# Designing a Minibinder against L-2-amino-thiazoline-4-carboxylic acid hydrolase

The target is a bacterial L-2-amino-thiazoline-4-carboxylic acid hydrolase, and the sequence shown may be one domain of it.

Target sequence: MKKFSKRKTNYTTEGQENLAKSALISQTRTNPYTWKFDYIKGKNNNEYTAIFKTCGICKLMNELNLTEYIPALCSLDYVMAEMNNTTFTREYTLASGGPYCDCHYNHRN

Starting minibinder, the first baseline: SEFLEFAKELKKNEGGFSSEQIKKVKKMLKEVADEIESGKLNPKDEESKEKAEAVKMVAMAAAQKKAKENGGNPPFF

A model of the two together, with the target as the first chain:
């Protein structure tokens, strides 16, 4: 399949509501290979912030002694955002020893 | 692509995360990291963008399979 068929658009009222629900559900997980995050609503449906306190990829890669590849995986987030016409910024990453990953999205549609 | 097909394989709820699958993840990561370091993975190239998403999907599916849970939908685009 050449399309990202399982991706839902985040930039609708329903998409933002689903993100908020997913963030709440994420707080109930105890498994270390998950993404616990907080959702922060933007000014409108075209922007939001997700603050990740855990990252399942980081956990798995560290367990497999693949820590050196985590920055490469994190760098792909910028490429993927550009595919979705979305400006992505991030000041901290868990991969670099930061307190969280602060993922800021601004959809340019 | 072979990475997208691998991600689909990992998402199946059959068996655990096998050593063979772990070996494939490691091979994929070494190849991608080398391509990024050498500049061969071009963020402005459409083929490179599709590869980037497929690679992230494999990594996410591997983590979710290890957890034997849905990892949720991280809002990364």
């Amino acid at each position: 399949m050449k399309k990202f068929s399982k991706r839902k658009t985040n930039y609708t009222t329903e998409g933002q509501e689903n993100l908020a629900k997913s963030a709440l559900i994420s707080q109930t997980r105890t498994n270390p290979y998950t993404w616990k995050f907080d959702y922060i609503k933007g000014k409108n449906n075209n922007e939001y912030t997700a603050i990740f306190k855990t990252c399942g990829i980081c956990k798995l890669m560290n367990e497999l002694n693949l820590t050196e590849y985590i920055p490469a995986l994190c760098s792909l987030d910028y490429v993927m955002a550009e595919m979705n016409n979305t400006t992505f910024t991030r000041e901290y990453t868990l991969a670099s020893g930061g307190p969280y990953c602060d993922c800021h999205y601004n959809h340019r549609n | 692509s072979e990475f997208l097909e691998f991600a689909k394989e990992l998402k199946k709820n059959e068996g655990g995360f096998s050593s063979e699958q772990i070996k494939k993840v490691k091979k994929m990561l070494k190849e991608v990291a080398d391509e990024i370091e050498s500049g061969k993975l071009n963020p402005k190239d459409e083929e490179s963008k599709e590869k980037a998403e497929a690679v992230k999907m494999v990594a996410m599916a591997a983590a979710q399979k290890k957890a034997k849970e849905n990892g949720g939908n991280p809002p990364f685009f």

Every structure and every verdict on binding below was computed by structure prediction; nothing was measured at the bench.

## Alanine 33 to valine

Ala33 sat on the binder's second helix, where its small side chain rested against the target's Tyr69. The mutation put a bulkier, branched side chain there. It was predicted to be strongly deleterious, and the baseline stayed as it was. Val33 still contacted Tyr69, so the contacts do not explain the loss. One possible factor is that valine's branching suits a helix less well than alanine does.

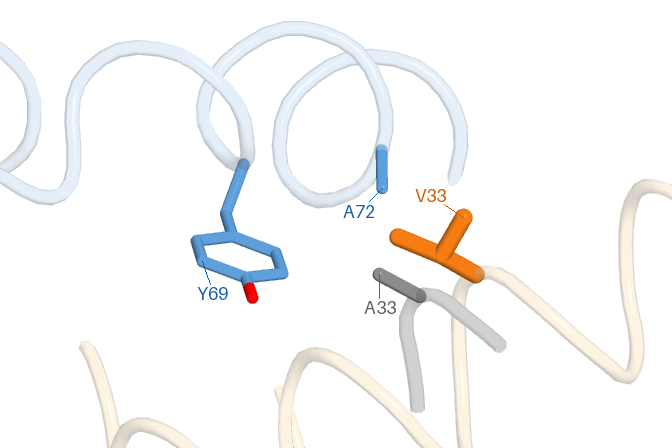
Close-up of alanine 33 to valine, with the old side chain in gray, the new one in orange and the target's Tyr69 and Ala72 in blue. These views use one predicted model apiece and draw its polar contacts as dashes; only those that persist from model to model count as bonds in the text.

## Leucine 29 to asparagine

Leu29, also on helix 2, packed against the target's Tyr69 and Leu73. The mutation replaced a greasy side chain with a polar one of similar size. The mutant came out far behind in the prediction and was dropped. Its interface was not modelled confidently enough for new contacts to be read. The likely reason is polarity: asparagine gives little back to a nonpolar surface for the cost of shedding its water.

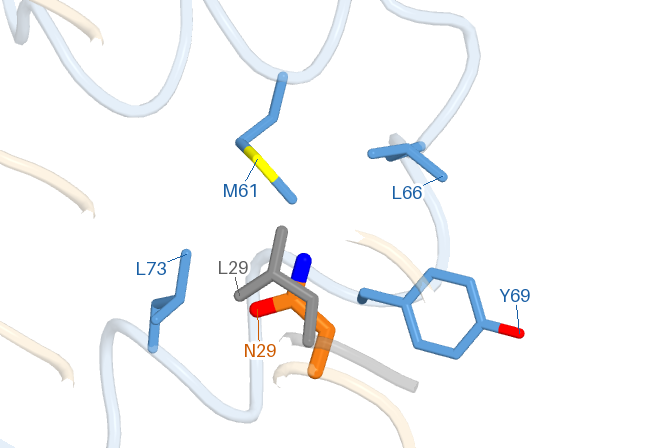
Close-up of leucine 29 to asparagine, with the target's Met61, Leu66, Tyr69 and Leu73.

## Serine 18 to threonine

Ser18 lay in the loop before helix 2 and made no lasting contact with the target. Threonine keeps the hydroxyl and adds a methyl group. This mutation was predicted to be beneficial, and Thr18 was carried into the baseline. The new side chain made no steady contact either, so the interface offers no explanation. Any benefit may lie within the binder itself, but that is a guess.

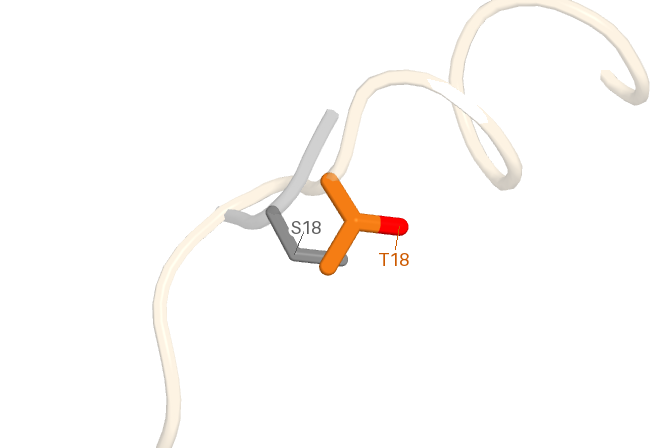
Close-up of serine 18 to threonine, where no target residue is close enough to be drawn.

## Methionine 57 to isoleucine

Met57, on helix 3, only grazed the target's Phe4. Isoleucine is also nonpolar, but it is shorter and branched close to the backbone. The prediction called the mutation strongly deleterious, and Met57 was kept. No reliable contacts could be read for Ile57. So slight a contact with Phe4 cannot account for so large a drop; a change in how the binder's helices pack is possible, though not shown.

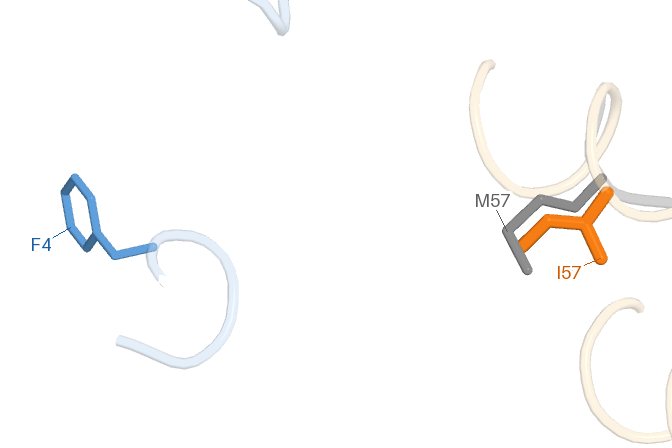
Close-up of methionine 57 to isoleucine, with the target's Phe4.

## Lysine 26 to arginine

Lys26, on helix 2, laid its side chain against the target's Leu66. The mutation kept the positive charge but exchanged the amine for arginine's broader, flatter head. In the prediction the mutant came out ahead, and Arg26 joined the baseline. It held the contact with Leu66, and its side chain added a hydrogen bond to the backbone of the target's Asn65. That extra polar contact is the likely source of the gain.

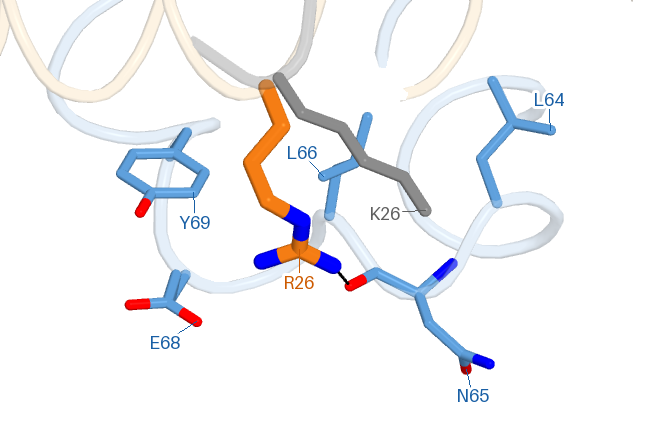
Close-up of lysine 26 to arginine, with the target's Leu64, Asn65, Leu66, Glu68 and Tyr69.

## Phenylalanine 17 to tryptophan

Phe17, in the loop before helix 2, packed on the target's Leu60. Tryptophan is aromatic too, but larger. The mutation was predicted to be deleterious, and Phe17 remained. Trp17 left Leu60 for Leu64, while the binder's Ile22 lost its own contact with Leu64. Ala33 and Ala52 also lost contacts, with Tyr69 and Leu76, although Arg26 gained Tyr69 and Ile36 gained Ser75. Tryptophan's size probably forced this rearrangement.

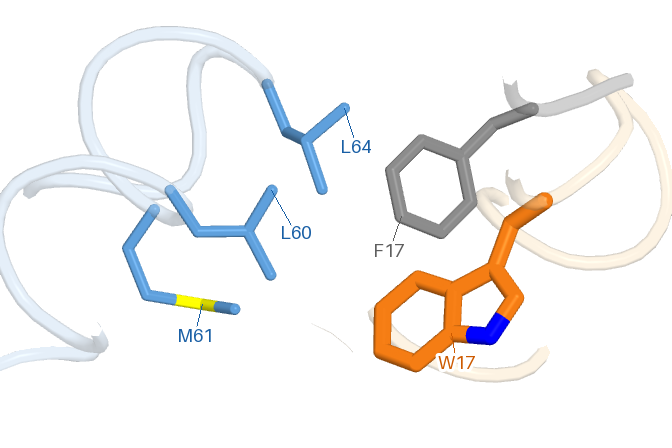
Close-up of phenylalanine 17 to tryptophan, with the target's Leu60, Met61 and Leu64.

## Alanine 63 to serine

Ala63, on helix 3, packed on the target's Trp35 and Gly56. Serine is nearly as small but carries a hydroxyl. The mutant came out behind in the prediction, so alanine stayed. The serine side chain hydrogen-bonded to the backbone of the target's Tyr33 and kept Trp35, but it lost Gly56. Elsewhere Arg26 gained Tyr69 and Ala52 lost Leu76. The new hydrogen bond perhaps did not repay placing a polar group in a largely nonpolar spot.

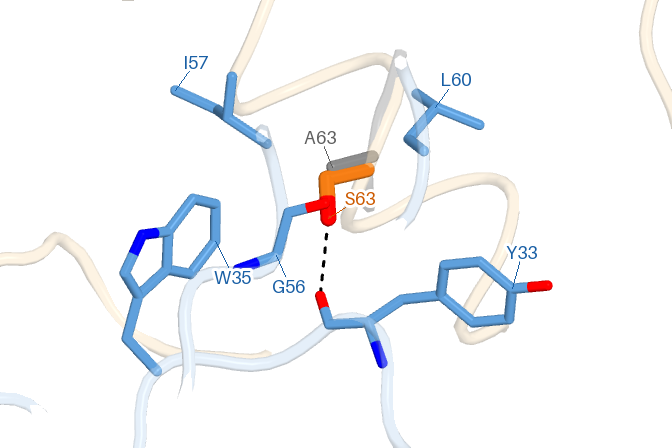
Close-up of alanine 63 to serine, with the target's Tyr33, Trp35, Gly56, Ile57 and Leu60.

## Alanine 52 to isoleucine

Ala52, on helix 3, fitted against the target's Leu76 and Val79. The mutation kept the position nonpolar but made it much bulkier. It was predicted to be strongly deleterious, and Ala52 was retained. The model of this mutant was too uncertain to give contacts. With a helix already close to the target here, the likeliest problem is a lack of room.

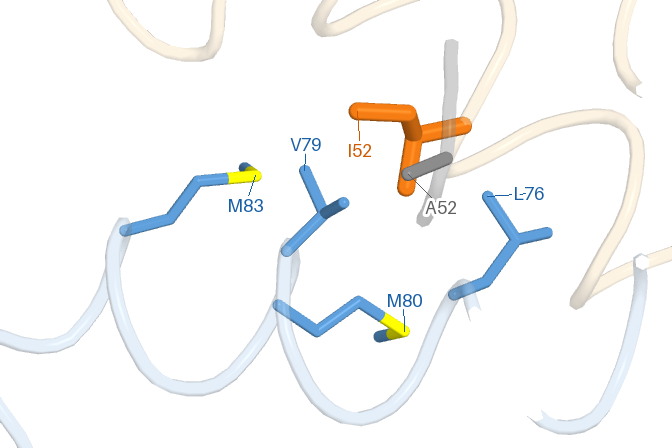
Close-up of alanine 52 to isoleucine, with the target's Leu76, Val79, Met80 and Met83.

## Leucine 29 to isoleucine

By this stage Leu29 packed on three target residues: Leu66, Tyr69 and Leu73. Isoleucine has the same number of atoms and the same greasy character, so this mutation changed only the shape. The prediction put the mutant far behind, and leucine was kept. Again no trustworthy contacts emerged. Since polarity was unchanged, shape is the natural suspect: the position seems to need leucine's reach as well as its nonpolar character.

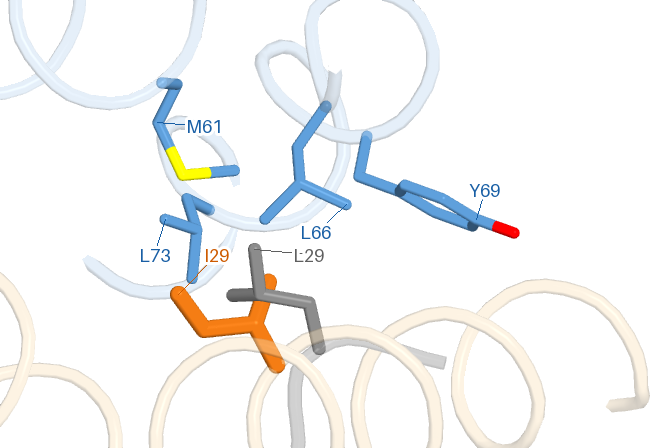
Close-up of leucine 29 to isoleucine, with the target's Met61, Leu66, Tyr69 and Leu73.

## Alanine 63 to valine

Ala63 still packed on the target's Trp35 and Gly56. Valine adds two methyl groups without adding polarity. The mutation was predicted to be beneficial, and Val63 entered the baseline. It touched Tyr33, Trp35, Gly56, Ile57 and Leu60, and that wider nonpolar contact probably explains the gain. Changes elsewhere were mixed. Val25, Leu41 and Phe77 gained contacts with Leu66, Leu76 and Trp35, while Ala59 lost Leu73, Pro75 lost Leu19, and Lys66 lost a salt bridge with Glu63 of the target.

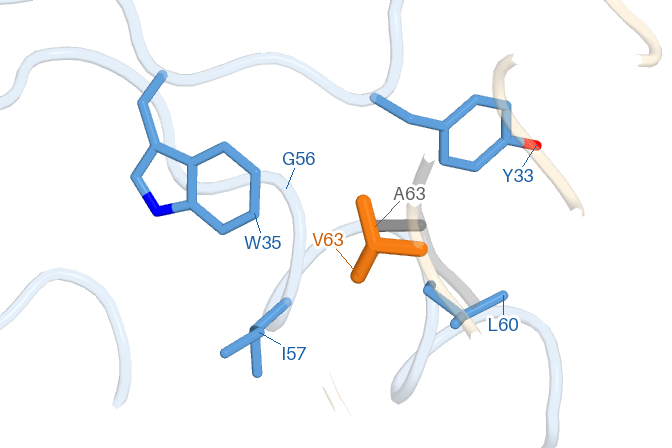
Close-up of alanine 63 to valine, with the target's Tyr33, Trp35, Gly56, Ile57 and Leu60.

## Alanine 33 to tryptophan, alanine 62 to aspartate, asparagine 70 to lysine

Three mutations came together. Ala33 packed on the target's Tyr69, Ala62 on helix 3 only brushed Leu60, and Asn70, farther along that helix, packed on Tyr33. The triple mutant was predicted to be strongly deleterious, and none of its changes was kept. No dependable contacts could be read. Tryptophan's bulk at 33 and aspartate's charge near Leu60 are both plausible causes, but the mutations were not separated.

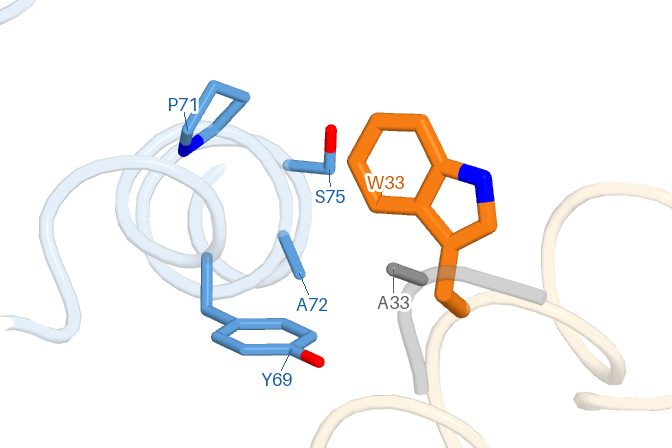
Close-up of alanine 33 to tryptophan, with the target's Tyr69, Pro71, Ala72 and Ser75.

## Lysine 49 to glutamine

Lys49, near the start of helix 3, packed on the target's Met83. Glutamine is shorter and uncharged, though still polar. The mutation was predicted to be neutral, and lysine stayed in the baseline. Gln49 kept Met83 and added Val79, while Leu41 gained Val79 and Lys44 gained Glu82. The position appears not to depend on a positive charge, and the extra contacts brought no clear predicted benefit.

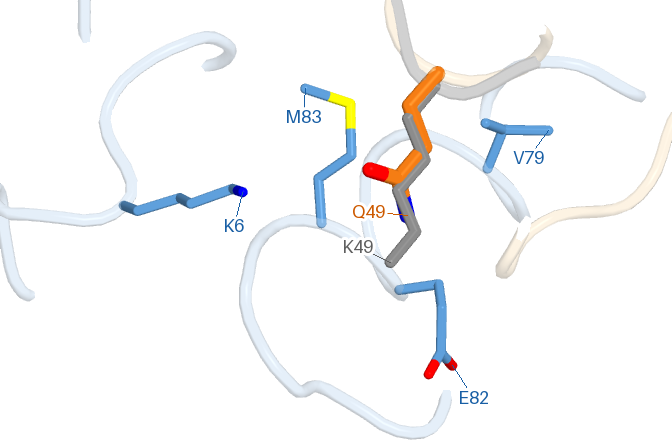
Close-up of lysine 49 to glutamine, with the target's Lys6, Val79, Glu82 and Met83.

## Phenylalanine 17 to leucine, valine 32 to isoleucine, lysine 49 to glutamine

This mutant combined three changes. Phe17 packed on the target's Leu60, Val32 on helix 2 packed on Leu76, and Lys49 packed on Met83. Together they came out ahead in the prediction, and all three were carried forward. Leu17 and Ile32 kept their predecessors' contacts, and Gln49 touched Val79 and Met83. Lys44 gained Glu82, but Val25, Leu41 and Phe77 lost Leu66, Leu76 and Phe52. Glutamine 49 alone had been neutral, so the gain probably needed one or both of the others; which one is unresolved.

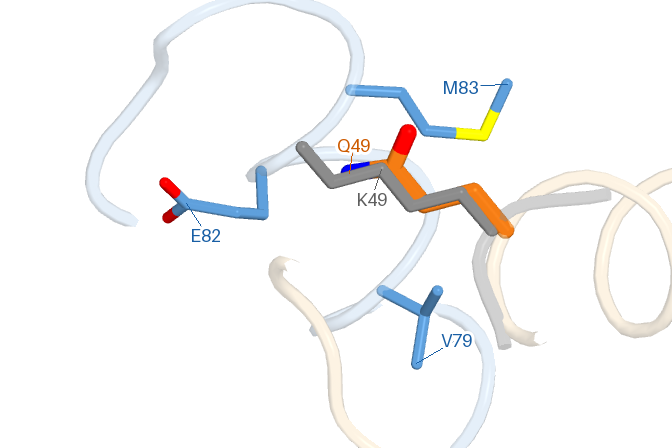
Close-up of the lysine 49 to glutamine mutation in this mutant, with the target's Val79, Glu82 and Met83.

## Glutamate 53 to histidine

Glu53, on helix 3, packed on the target's Met80 and Met83. Histidine removes the negative charge and brings an aromatic ring. The mutant was predicted to be neutral, and glutamate was kept. His53 held both methionines and also reached Phe4. That added contact produced no clear change, which suggests that the charge of Glu53 was not essential.

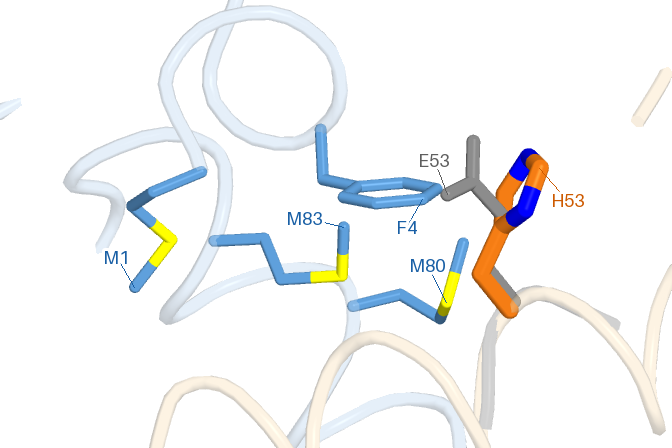
Close-up of glutamate 53 to histidine, with the target's Met1, Phe4, Met80 and Met83.

## Alanine 52 to phenylalanine

In the current baseline Ala52 packed on the target's Val79. The mutation set a large aromatic ring in its place. It was predicted to be deleterious, and alanine remained. Phe52 touched both Leu76 and Val79, but Ile32 lost Leu76 and Ala59 lost Ile57. The ring probably took up space that its neighbors had been using.

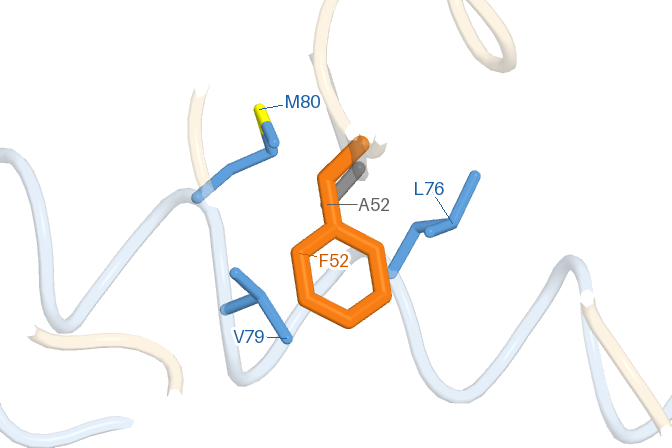
Close-up of alanine 52 to phenylalanine, with the target's Leu76, Val79 and Met80.

## Alanine 33 to lysine, isoleucine 36 to leucine, alanine 62 to glycine

On helix 2, Ala33 packed on the target's Tyr69 and Ile36 on Ala72; on helix 3, Ala62 barely met Leu60. The prediction rated the three mutations together as neutral, so none was adopted. Lys33 touched Tyr69 and Ala72, Leu36 touched Ala72 and Ser75, and Gly62 still only skimmed Leu60. Leu29 gained Met61 and Lys66 formed a salt bridge with Glu63, but Leu17 lost Leu60. Gains and losses may have offset each other.

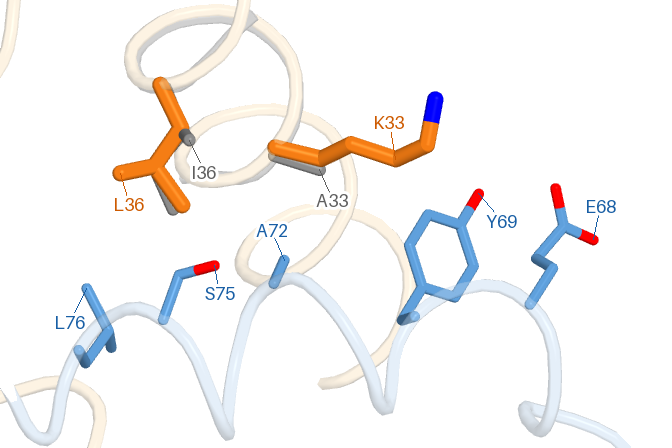
Close-up of isoleucine 36 to leucine and alanine 33 to lysine, with the target's Glu68, Tyr69, Ala72, Ser75 and Leu76.

## Valine 25 to isoleucine, alanine 33 to lysine, glutamate 53 to methionine

Val25, on helix 2, lightly touched the target's Met61 and Leu66. Ala33 packed on Tyr69, and Glu53 on Met80 and Met83. This mutant, too, was predicted to be neutral, and the baseline did not change. Ile25 kept only a light touch on Leu66, Lys33 reached Tyr69 and Ala72, and Met53 added Phe4 to the two methionines. The wider contacts at 33 and 53 brought no clear advantage, and the separate effects remain unknown.

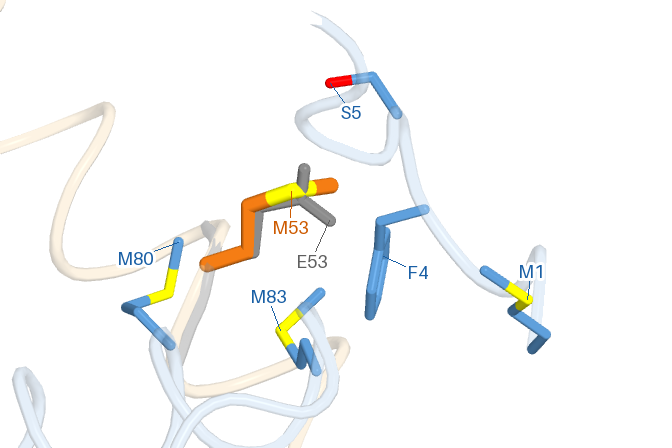
Close-up of glutamate 53 to methionine, with the target's Met1, Phe4, Ser5, Met80 and Met83.

## Glutamate 9 to lysine

Glu9, on helix 1, had no steady contact with the target. The mutation reversed its charge. The result was predicted to be neutral, and glutamate stayed. Lys9 made no steady contact either, although Pro75 gained the target's Trp35. A position away from the interface would be expected to have little direct influence on binding.

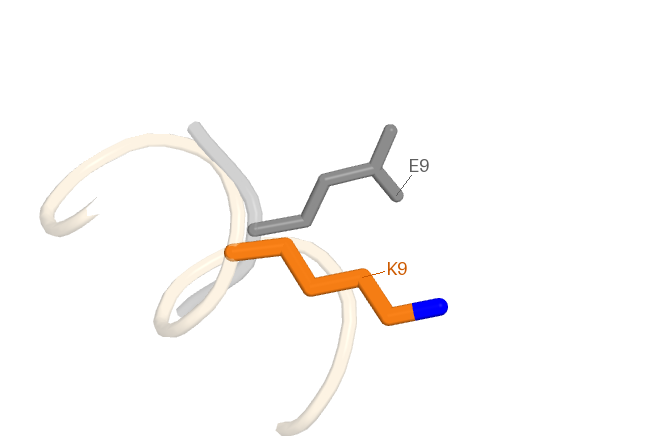
Close-up of glutamate 9 to lysine, where no target residue is close enough to be drawn.

## Phenylalanine 76 to methionine

Phe76, in the loop near the binder's end, made no steady contact with the target. Methionine is nonpolar as well, but flexible and not aromatic. The mutation made no clear difference in the prediction, and phenylalanine was retained. Met76 found no steady contact, which fits the neutral result.

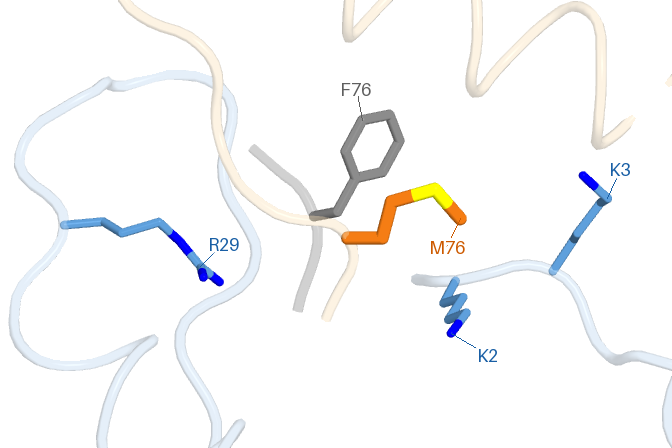
Close-up of phenylalanine 76 to methionine, with the target's Lys2, Lys3 and Arg29.

## The best design

The overall best was the mutant that brought in Leu17, Ile32 and Gln49, on top of Thr18, Arg26 and Val63. It was predicted to be far better than the starting design, with a confidently modelled interface.

Final sequence: SEFLEFAKELKKNEGGLTSEQIKKVRKMLKEIADEIESGKLNPKDEESQEKAEAVKMVAMAAVQKKAKENGGNPPFF

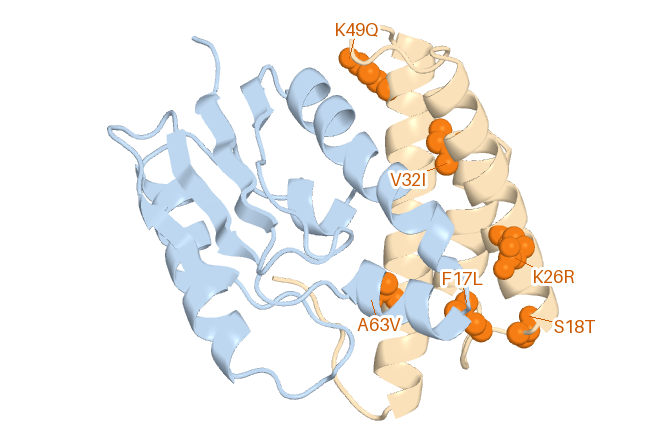
The whole final complex, with the target in pale blue, the binder in pale orange and the side chains that differ from the start as orange spheres.

## What this target wants from a binder

The predictions favor two binder helices, 2 and 3, that present mostly nonpolar side chains to the target's helical surface. On helix 2, position 29 calls for leucine: it meets Leu66, Tyr69 and Leu73, and both asparagine and isoleucine were strongly disfavored. Arginine suits position 26, where it can rest on Leu66 and bond to the backbone of Asn65. Position 33 is best left as alanine. Valine was strongly disfavored there, and tryptophan failed in a combination; lysine was tolerated, but only alongside other mutations.

On helix 3, position 63 favors valine, which fills a nonpolar pocket around Trp35 and Leu60 better than alanine, while serine was worse. Position 52 needs to stay small, since isoleucine and phenylalanine both lost ground. Methionine is the safer choice at 57, for reasons the contacts do not show. Positions 49 and 53 are more forgiving. Lys56, never varied, pairs with Asp77 and is sensibly kept.

Leucine at 17 and isoleucine at 32 are reasonable choices, though their separate effects are unknown; tryptophan at 17 is best avoided. More broadly, the predictions favor matching size and shape at each position over simply adding bulk or contacts.